Designing a Minibinder for a Sel1 Repeat Protein

The target is a Sel1 repeat family protein from Flavobacteriales.

Target sequence: MMMAYSDGKGVEPNYPKAFEYAMKCALNNDATCMFNVVTAYKDGIGTEKSKGKMLEWAYKLGKLKNPENLNLSGRITSARLNLAYMFRDGIDLEKDIYKSYVWFLIYNENKRDFSVFQQDDVVKEIQEVEKKLTKKQKSEAITEAEKILERKLLNLSNLYKSDI

Starting binder sequence: GRVIEVNLILPNGKSISFALPVKSPEEQRKALLKVLKKLNVSEKRIEEVLEIVEEELKKRDYFDVITVPLN

Modelled complex:
């Protein structure tokens, strides 16, 4: 619902002030604050609604290196999964099955940090997306994911594995 | 479908997070019920949690979090 910025009153939320603090924090690469900035631009909370800015910050969040803190790592991994679905279904951006697959590969890197109970459904959805891609496109998607993360993918061997 | 994060807070203070599809109330209810039964939540609390999430979903769609304590 509302961003959780409150000084304890709860009945007088200052959405523009909450957004200001979220942005300041997000500029220091805090994953939770970045997530809140994405939501704020998505829904116009304390700022103008902007699909362009929402997507810009979703990309910034999805590119972050996953820290050891599981809540922060889960926030980043959740963003990657959201991007994969948005590209797959054309939600707030042009549908692009190839880019959806790229973001599924990136999500897979830390999927244990998010969706512990439901990974079998996501594996099936990844396989459905793969059926729409050529062998060349799947190989290129790995390269693109590695460019985005600025490292090699380390969890490809578990792409079809569900631990639920 | 799109997904929303549900964060369940266990009585010991730890939390469990998972993706809930933002598609239909029936699909969302079924997915959440499956998780709550795996956690051995009482039938009474299950109904309360389902209602809480259903109400929050009227206000939220994706890139968002619903936090629910299980007490």

All structures and binding effects here are computed rather than measured, and may be mistaken.

1. Together, V3Y and A19N are predicted to be strongly unfavorable for binding. In the starting design, our first baseline, binder Val3 on strand 1 lies against target Tyr85, while binder Ala19 on strand 2 touches target Phe114 and hydrogen-bonds through its backbone to target Gln118. The mutant cannot be placed reliably. Either larger side chain may crowd the interface, but their effects cannot be separated.

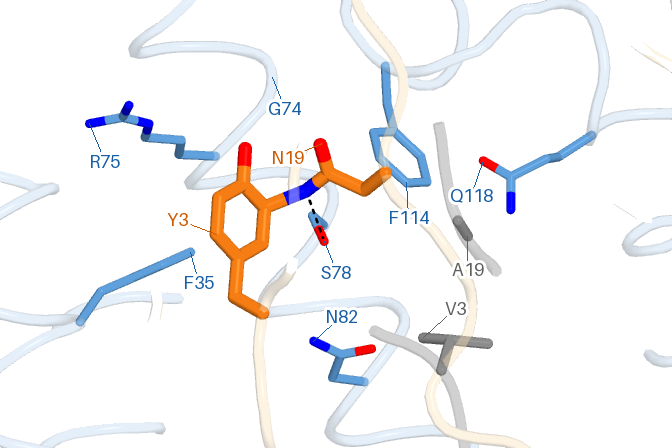
V3Y and A19N, with old side chains gray, new ones orange, and target residues including Asn82, Phe114 and Gln118 blue. Only one of the repeated predictions is pictured each time, with dashes for its possible hydrogen bonds; some don't hold up in repeat predictions, and the text doesn't count them.

2. If E27Y is made, the binder is expected to bind better. Binder Glu27 on helix 1 has no lasting partner, whereas tyrosine rests against target Gln118, so the ring probably adds buried surface. Binder Ala19 also trades its hydrogen bond to target Gln118 for one to the backbone of target Ser115. This mutant becomes the baseline.

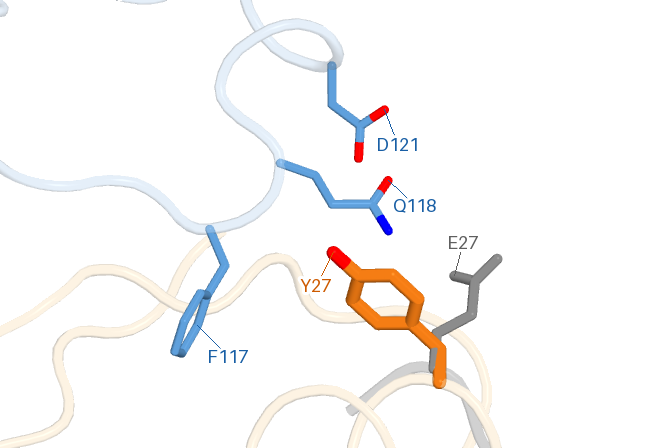
E27Y near target Phe117, Gln118 and Asp121, with the old binder laid onto the new pose.

3. Our model suggests that I16V hinders recognition of the target. Binder Ile16 on strand 2 has no stable contact in this baseline, and valine only grazes target Asn71. Binder Ala19 loses target Ser115 and Val116, so the shorter side chain may change how the strand sits. Isoleucine stays.

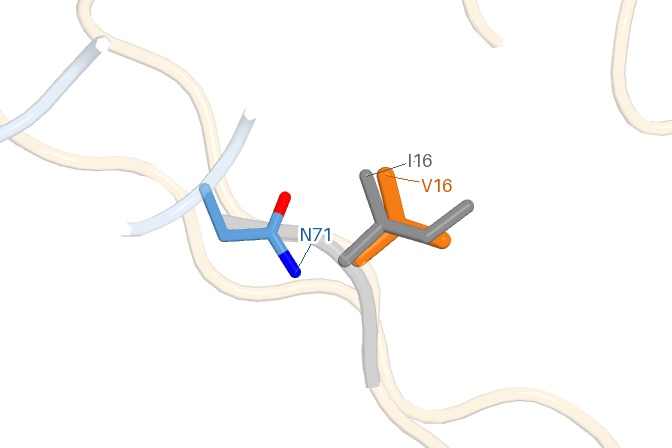
I16V beside target Asn71, with the old binder laid onto the new pose.

4. The predicted grip of the V65K mutant loosens sharply. Binder Val65 on strand 3 meets target Phe35, and with lysine no dependable bound arrangement emerges. A long, charged side chain probably suits this aromatic surface less well than a compact, nonpolar one.

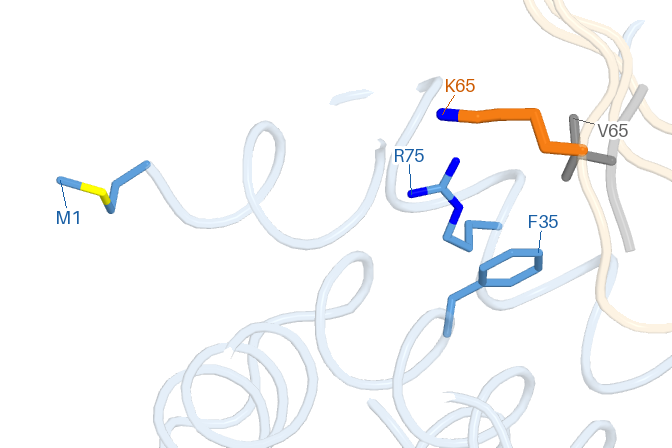
V65K with target Met1, Phe35 and Arg75.

5. The binder is modified through S15K, and its computed affinity falls. Neither side chain at this strand 2 position holds a target contact. Hydrogen bonds from binder Gly1 to target Glu125 and from binder Tyr62 to target Lys42 disappear, but nothing local explains why.

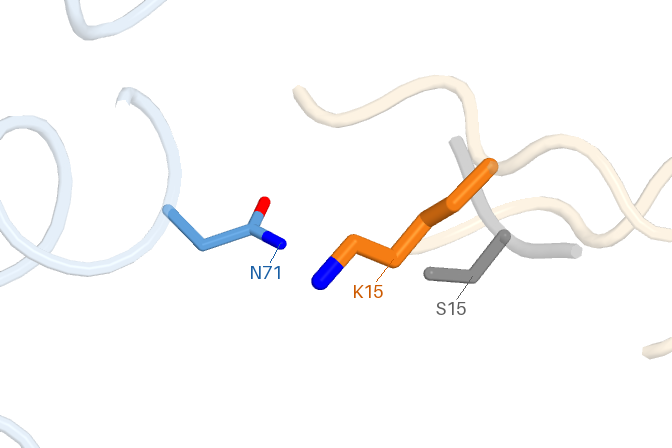
S15K near target Asn71.

6. The modelled complex bearing Y62R is likely far looser than the baseline. In a binder loop, Tyr62 nestles against target Tyr85, Met86 and Ile91 and hydrogen-bonds to target Asp89 and Lys42. With arginine, the binder's placement becomes uncertain. Although arginine could pair with an aspartate, it apparently cannot replace the ring on this hydrophobic patch.

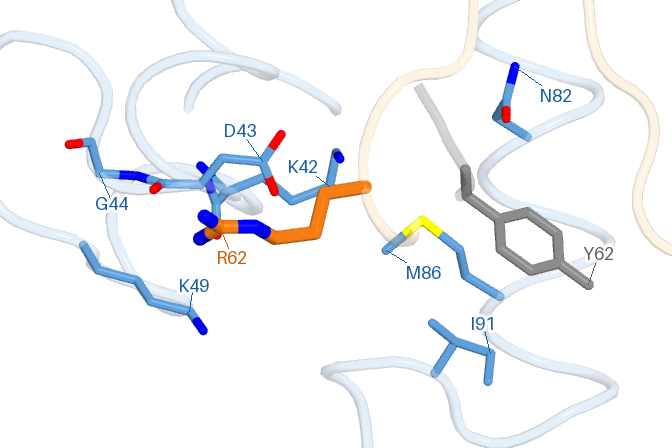
Y62R laid onto the earlier pose, near target Lys42, Met86 and Ile91.

7. Together, K14E and K38V are predicted to be favorable for binding. Neither binder position, on strand 2 and helix 1 respectively, steadily touches the target before or after. The binder shifts, however, and its Val3 gains contact with target Ser78 and a backbone hydrogen bond to target Asn82. Reduced positive charge might contribute, but neither edit can be credited alone. Both enter the baseline.

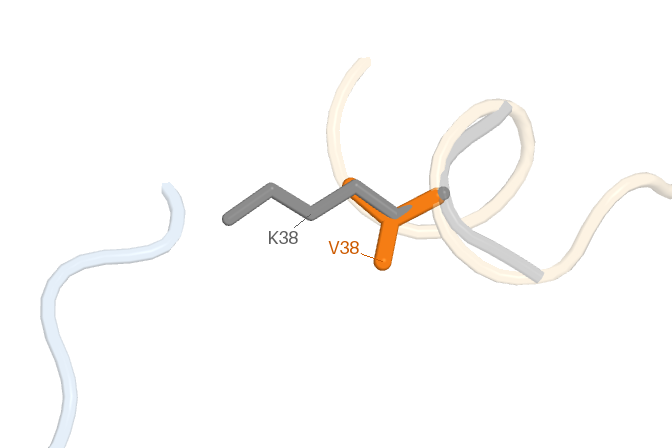
K38V, with the old binder laid onto the new pose and no target residue close enough to draw.

8. If S15K is made on this new baseline, the binder is expected to bind much worse. Serine has no regular partner, and lysine merely brushes target Asn71. Hydrogen bonds from binder Glu5 to target Ser78 and from binder Ser17 to target Arg75 are lost. Lysine thus fares poorly in both backgrounds, perhaps by unsettling the strands indirectly.

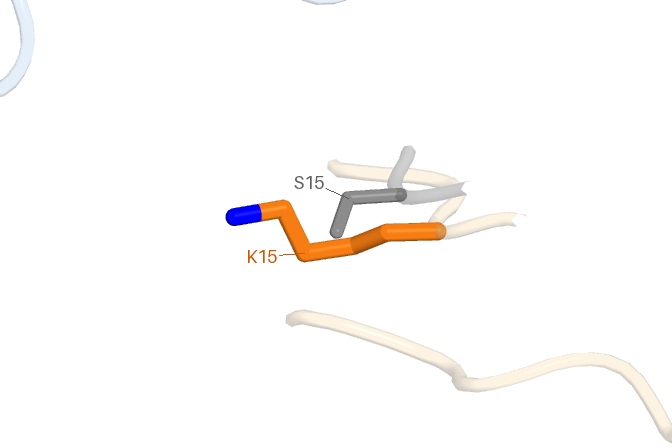
S15K, with no target residue close enough to draw.

9. Our model suggests that E5N enhances recognition of the target. Binder Glu5 on strand 1 forms a salt bridge with target Arg75. Asparagine gives this up but keeps hydrogen bonds to that arginine's backbone and to target Ser78. Binder Ser17 gains a backbone bond with target Gly74, and binder Val38 reaches target Phe114. The shorter amide may permit a closer fit that outweighs the lost charge pair. The edit is carried forward.

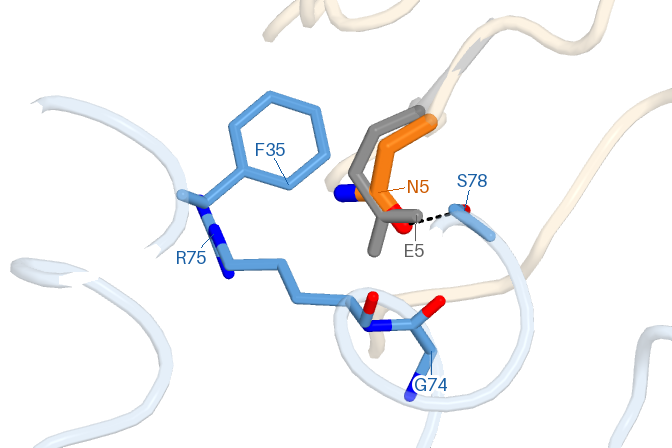
E5N among target Phe35, Gly74, Arg75 and Ser78.

10. With G13S and S17G, the binder's predicted grip loosens greatly. Both lie on strand 2, where position 13 has no persistent target contact either way. Binder Ser17 pairs with the backbones of target Asn71 and Gly74, whereas glycine only skims target Asn71 and Phe114. Glycine's flexibility could undermine that pairing, though G13S may also contribute.

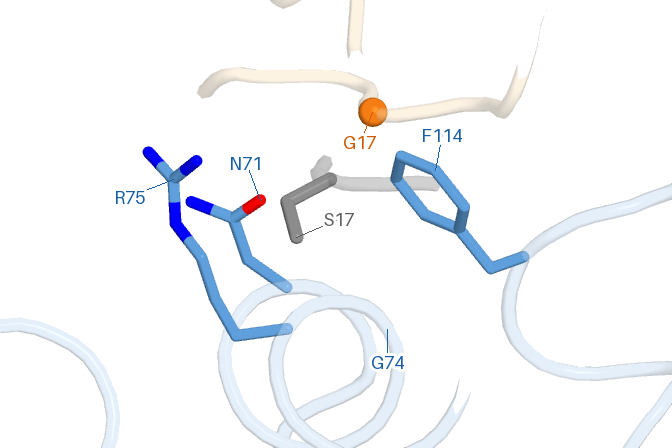
S17G with target Asn71, Gly74, Arg75 and Phe114.

11. The edit N7A modifies strand 1, and computed affinity falls steeply. Binder Asn7 touches target Arg75 only lightly, and alanine loses even that. Binder Asn5 also stops packing against this arginine, and binder Val3 against target Asn82. Asn7 may support its neighbors, since its own contact hardly explains so large an effect.

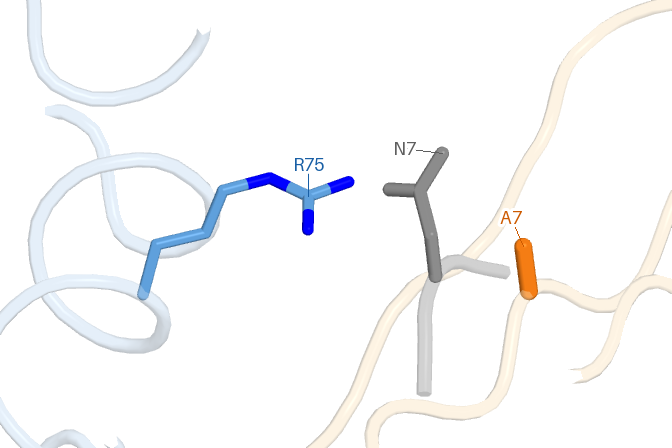
N7A beside target Arg75.

12. The modelled complex bearing V35M is likely much looser than the baseline. Binder Val35 on helix 1 contacts both Phe114 and Phe117 of the target. Methionine keeps only Phe117, and binder Ile16 and Val38 lose Phe114 too. The longer side chain seems to disrupt a closely fitted hydrophobic cluster.

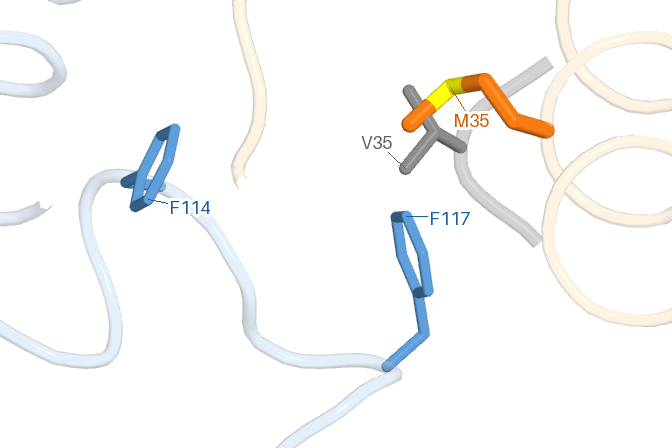
V35M with target Phe114 and Phe117.

13. V35W is predicted to be highly unfavorable for binding. Tryptophan likewise retains target Phe117, while binder positions 16, 35 and 38 all lose target Phe114. A flexible chain and a rigid ring break the same contacts, suggesting that this site needs small size as well as hydrophobicity.

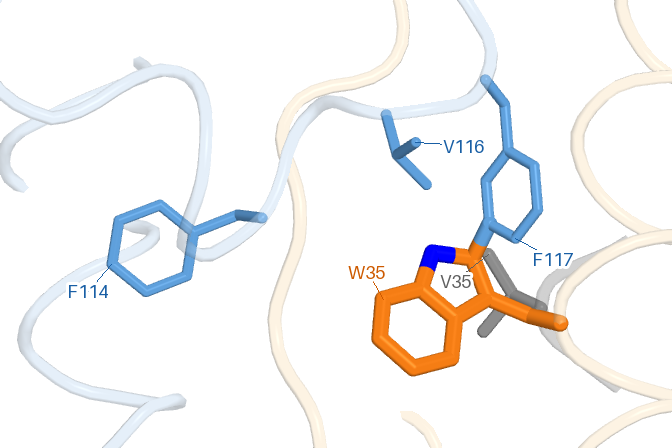
V35W with target Phe114, Val116 and Phe117.

14. If F63Y is made, the binder is expected to bind far worse. Binder Phe63 reaches from its loop into a pocket lined by target Phe35, Val38, Lys42, Ala58, Ala79, Asn82 and Met86. The mutant finds no convincing binding position. Tyrosine adds only a hydroxyl, but this largely nonpolar pocket probably lacks the room or a hydrogen-bond partner for it.

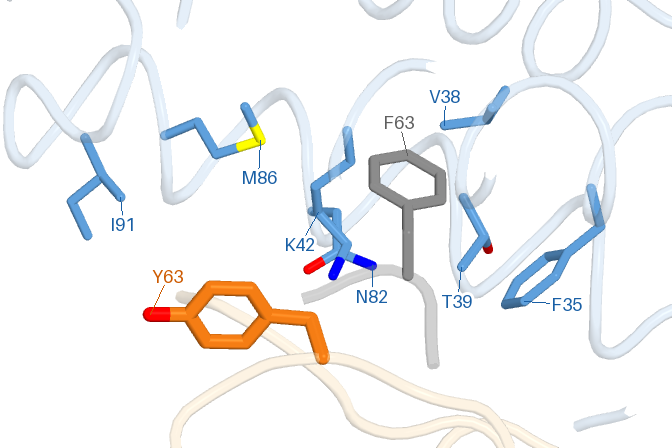
F63Y laid onto the earlier pose, among target Phe35, Val38, Lys42, Asn82 and Met86.

15. Our model suggests that I16E severely hinders recognition of the target. Binder Ile16 now sits against target Asn71 and Phe114. Glutamate retains only a faint contact with Asn71, and binder Ser17 loses its backbone bond to that residue. Burying a carboxylate beside an aromatic ring is presumably too costly.

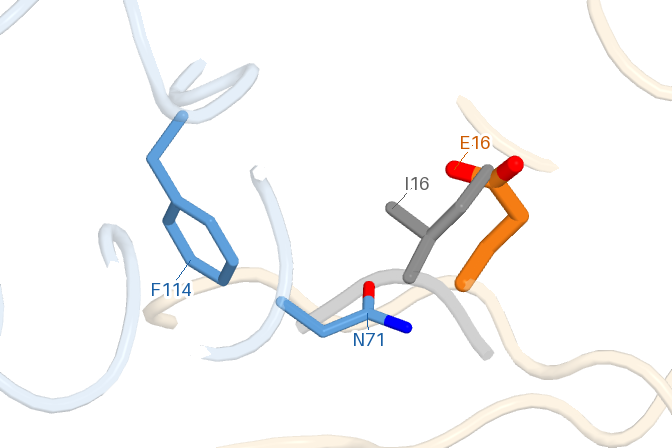
I16E with target Asn71 and Phe114.

16. The predicted grip of the P21I mutant tightens. Binder Pro21 on strand 2 touches only target Gln118. Isoleucine also reaches target Leu81 and Tyr85 and forms a backbone hydrogen bond to Gln118. The gain plausibly reflects added hydrophobic contact and a backbone freed from proline's ring. This mutant becomes the baseline.

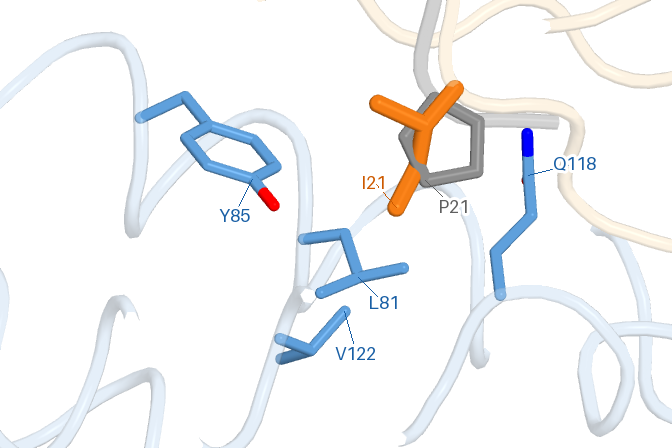
P21I with target Leu81, Tyr85, Gln118 and Val122.

17. The edit K34D modifies helix 1, and computed affinity falls markedly. Both lysine and aspartate contact target Phe117, but binder Val3 and Asn5 lose packing against target Ser78. The shorter, oppositely charged side chain may shift the binder, although the local contacts leave the cause unclear.

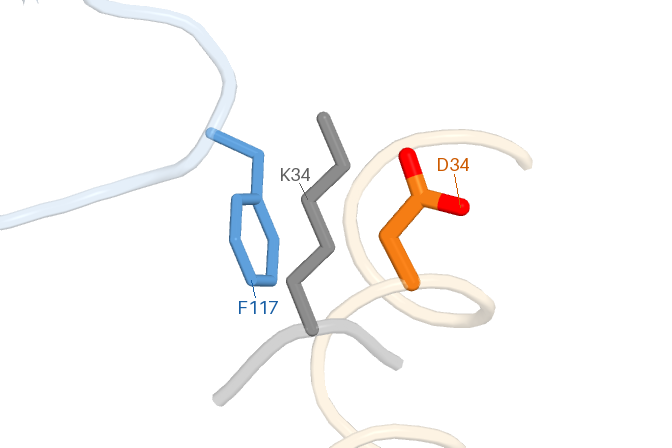
K34D beside target Phe117.

The best design is mutant 16, which carries E5N, K14E, P21I, E27Y and K38V and is predicted to bind far better than the start.

Final binder sequence: GRVINVNLILPNGESISFALIVKSPEYQRKALLKVLKVLNVSEKRIEEVLEIVEEELKKRDYFDVITVPLN

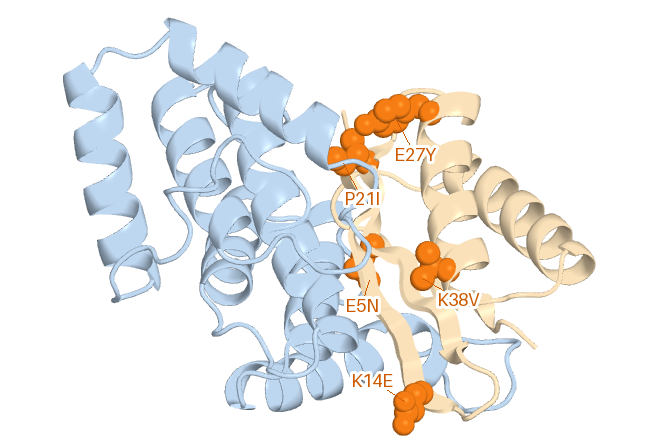
The final complex, with the target pale blue, the binder pale orange, and side chains that differ from the start as orange spheres.

The predictions favor two aromatic anchors in the binder's loop: Phe63 in the pocket around target Phe35 and Met86, and Tyr62 against target Met86 and Ile91. They also favor branched, nonpolar binder residues, with Ile16, Val35 and Val38 around target Phe114, and Val3 and Ile21 against target Leu81 and Tyr85. Among polar contacts, they prefer a neutral amide at binder position 5 beside target Arg75 and Ser78, backbone pairing by binder Ser17, and a tyrosine at binder position 27 reaching target Gln118 and Asp121.

They disfavor bulk at binder position 35, a hydroxyl at 63, and charged replacements at 16, 62 and 65. They also argue against lysine at 15, alanine at 7 and aspartate at 34, where the harm appears to be indirect.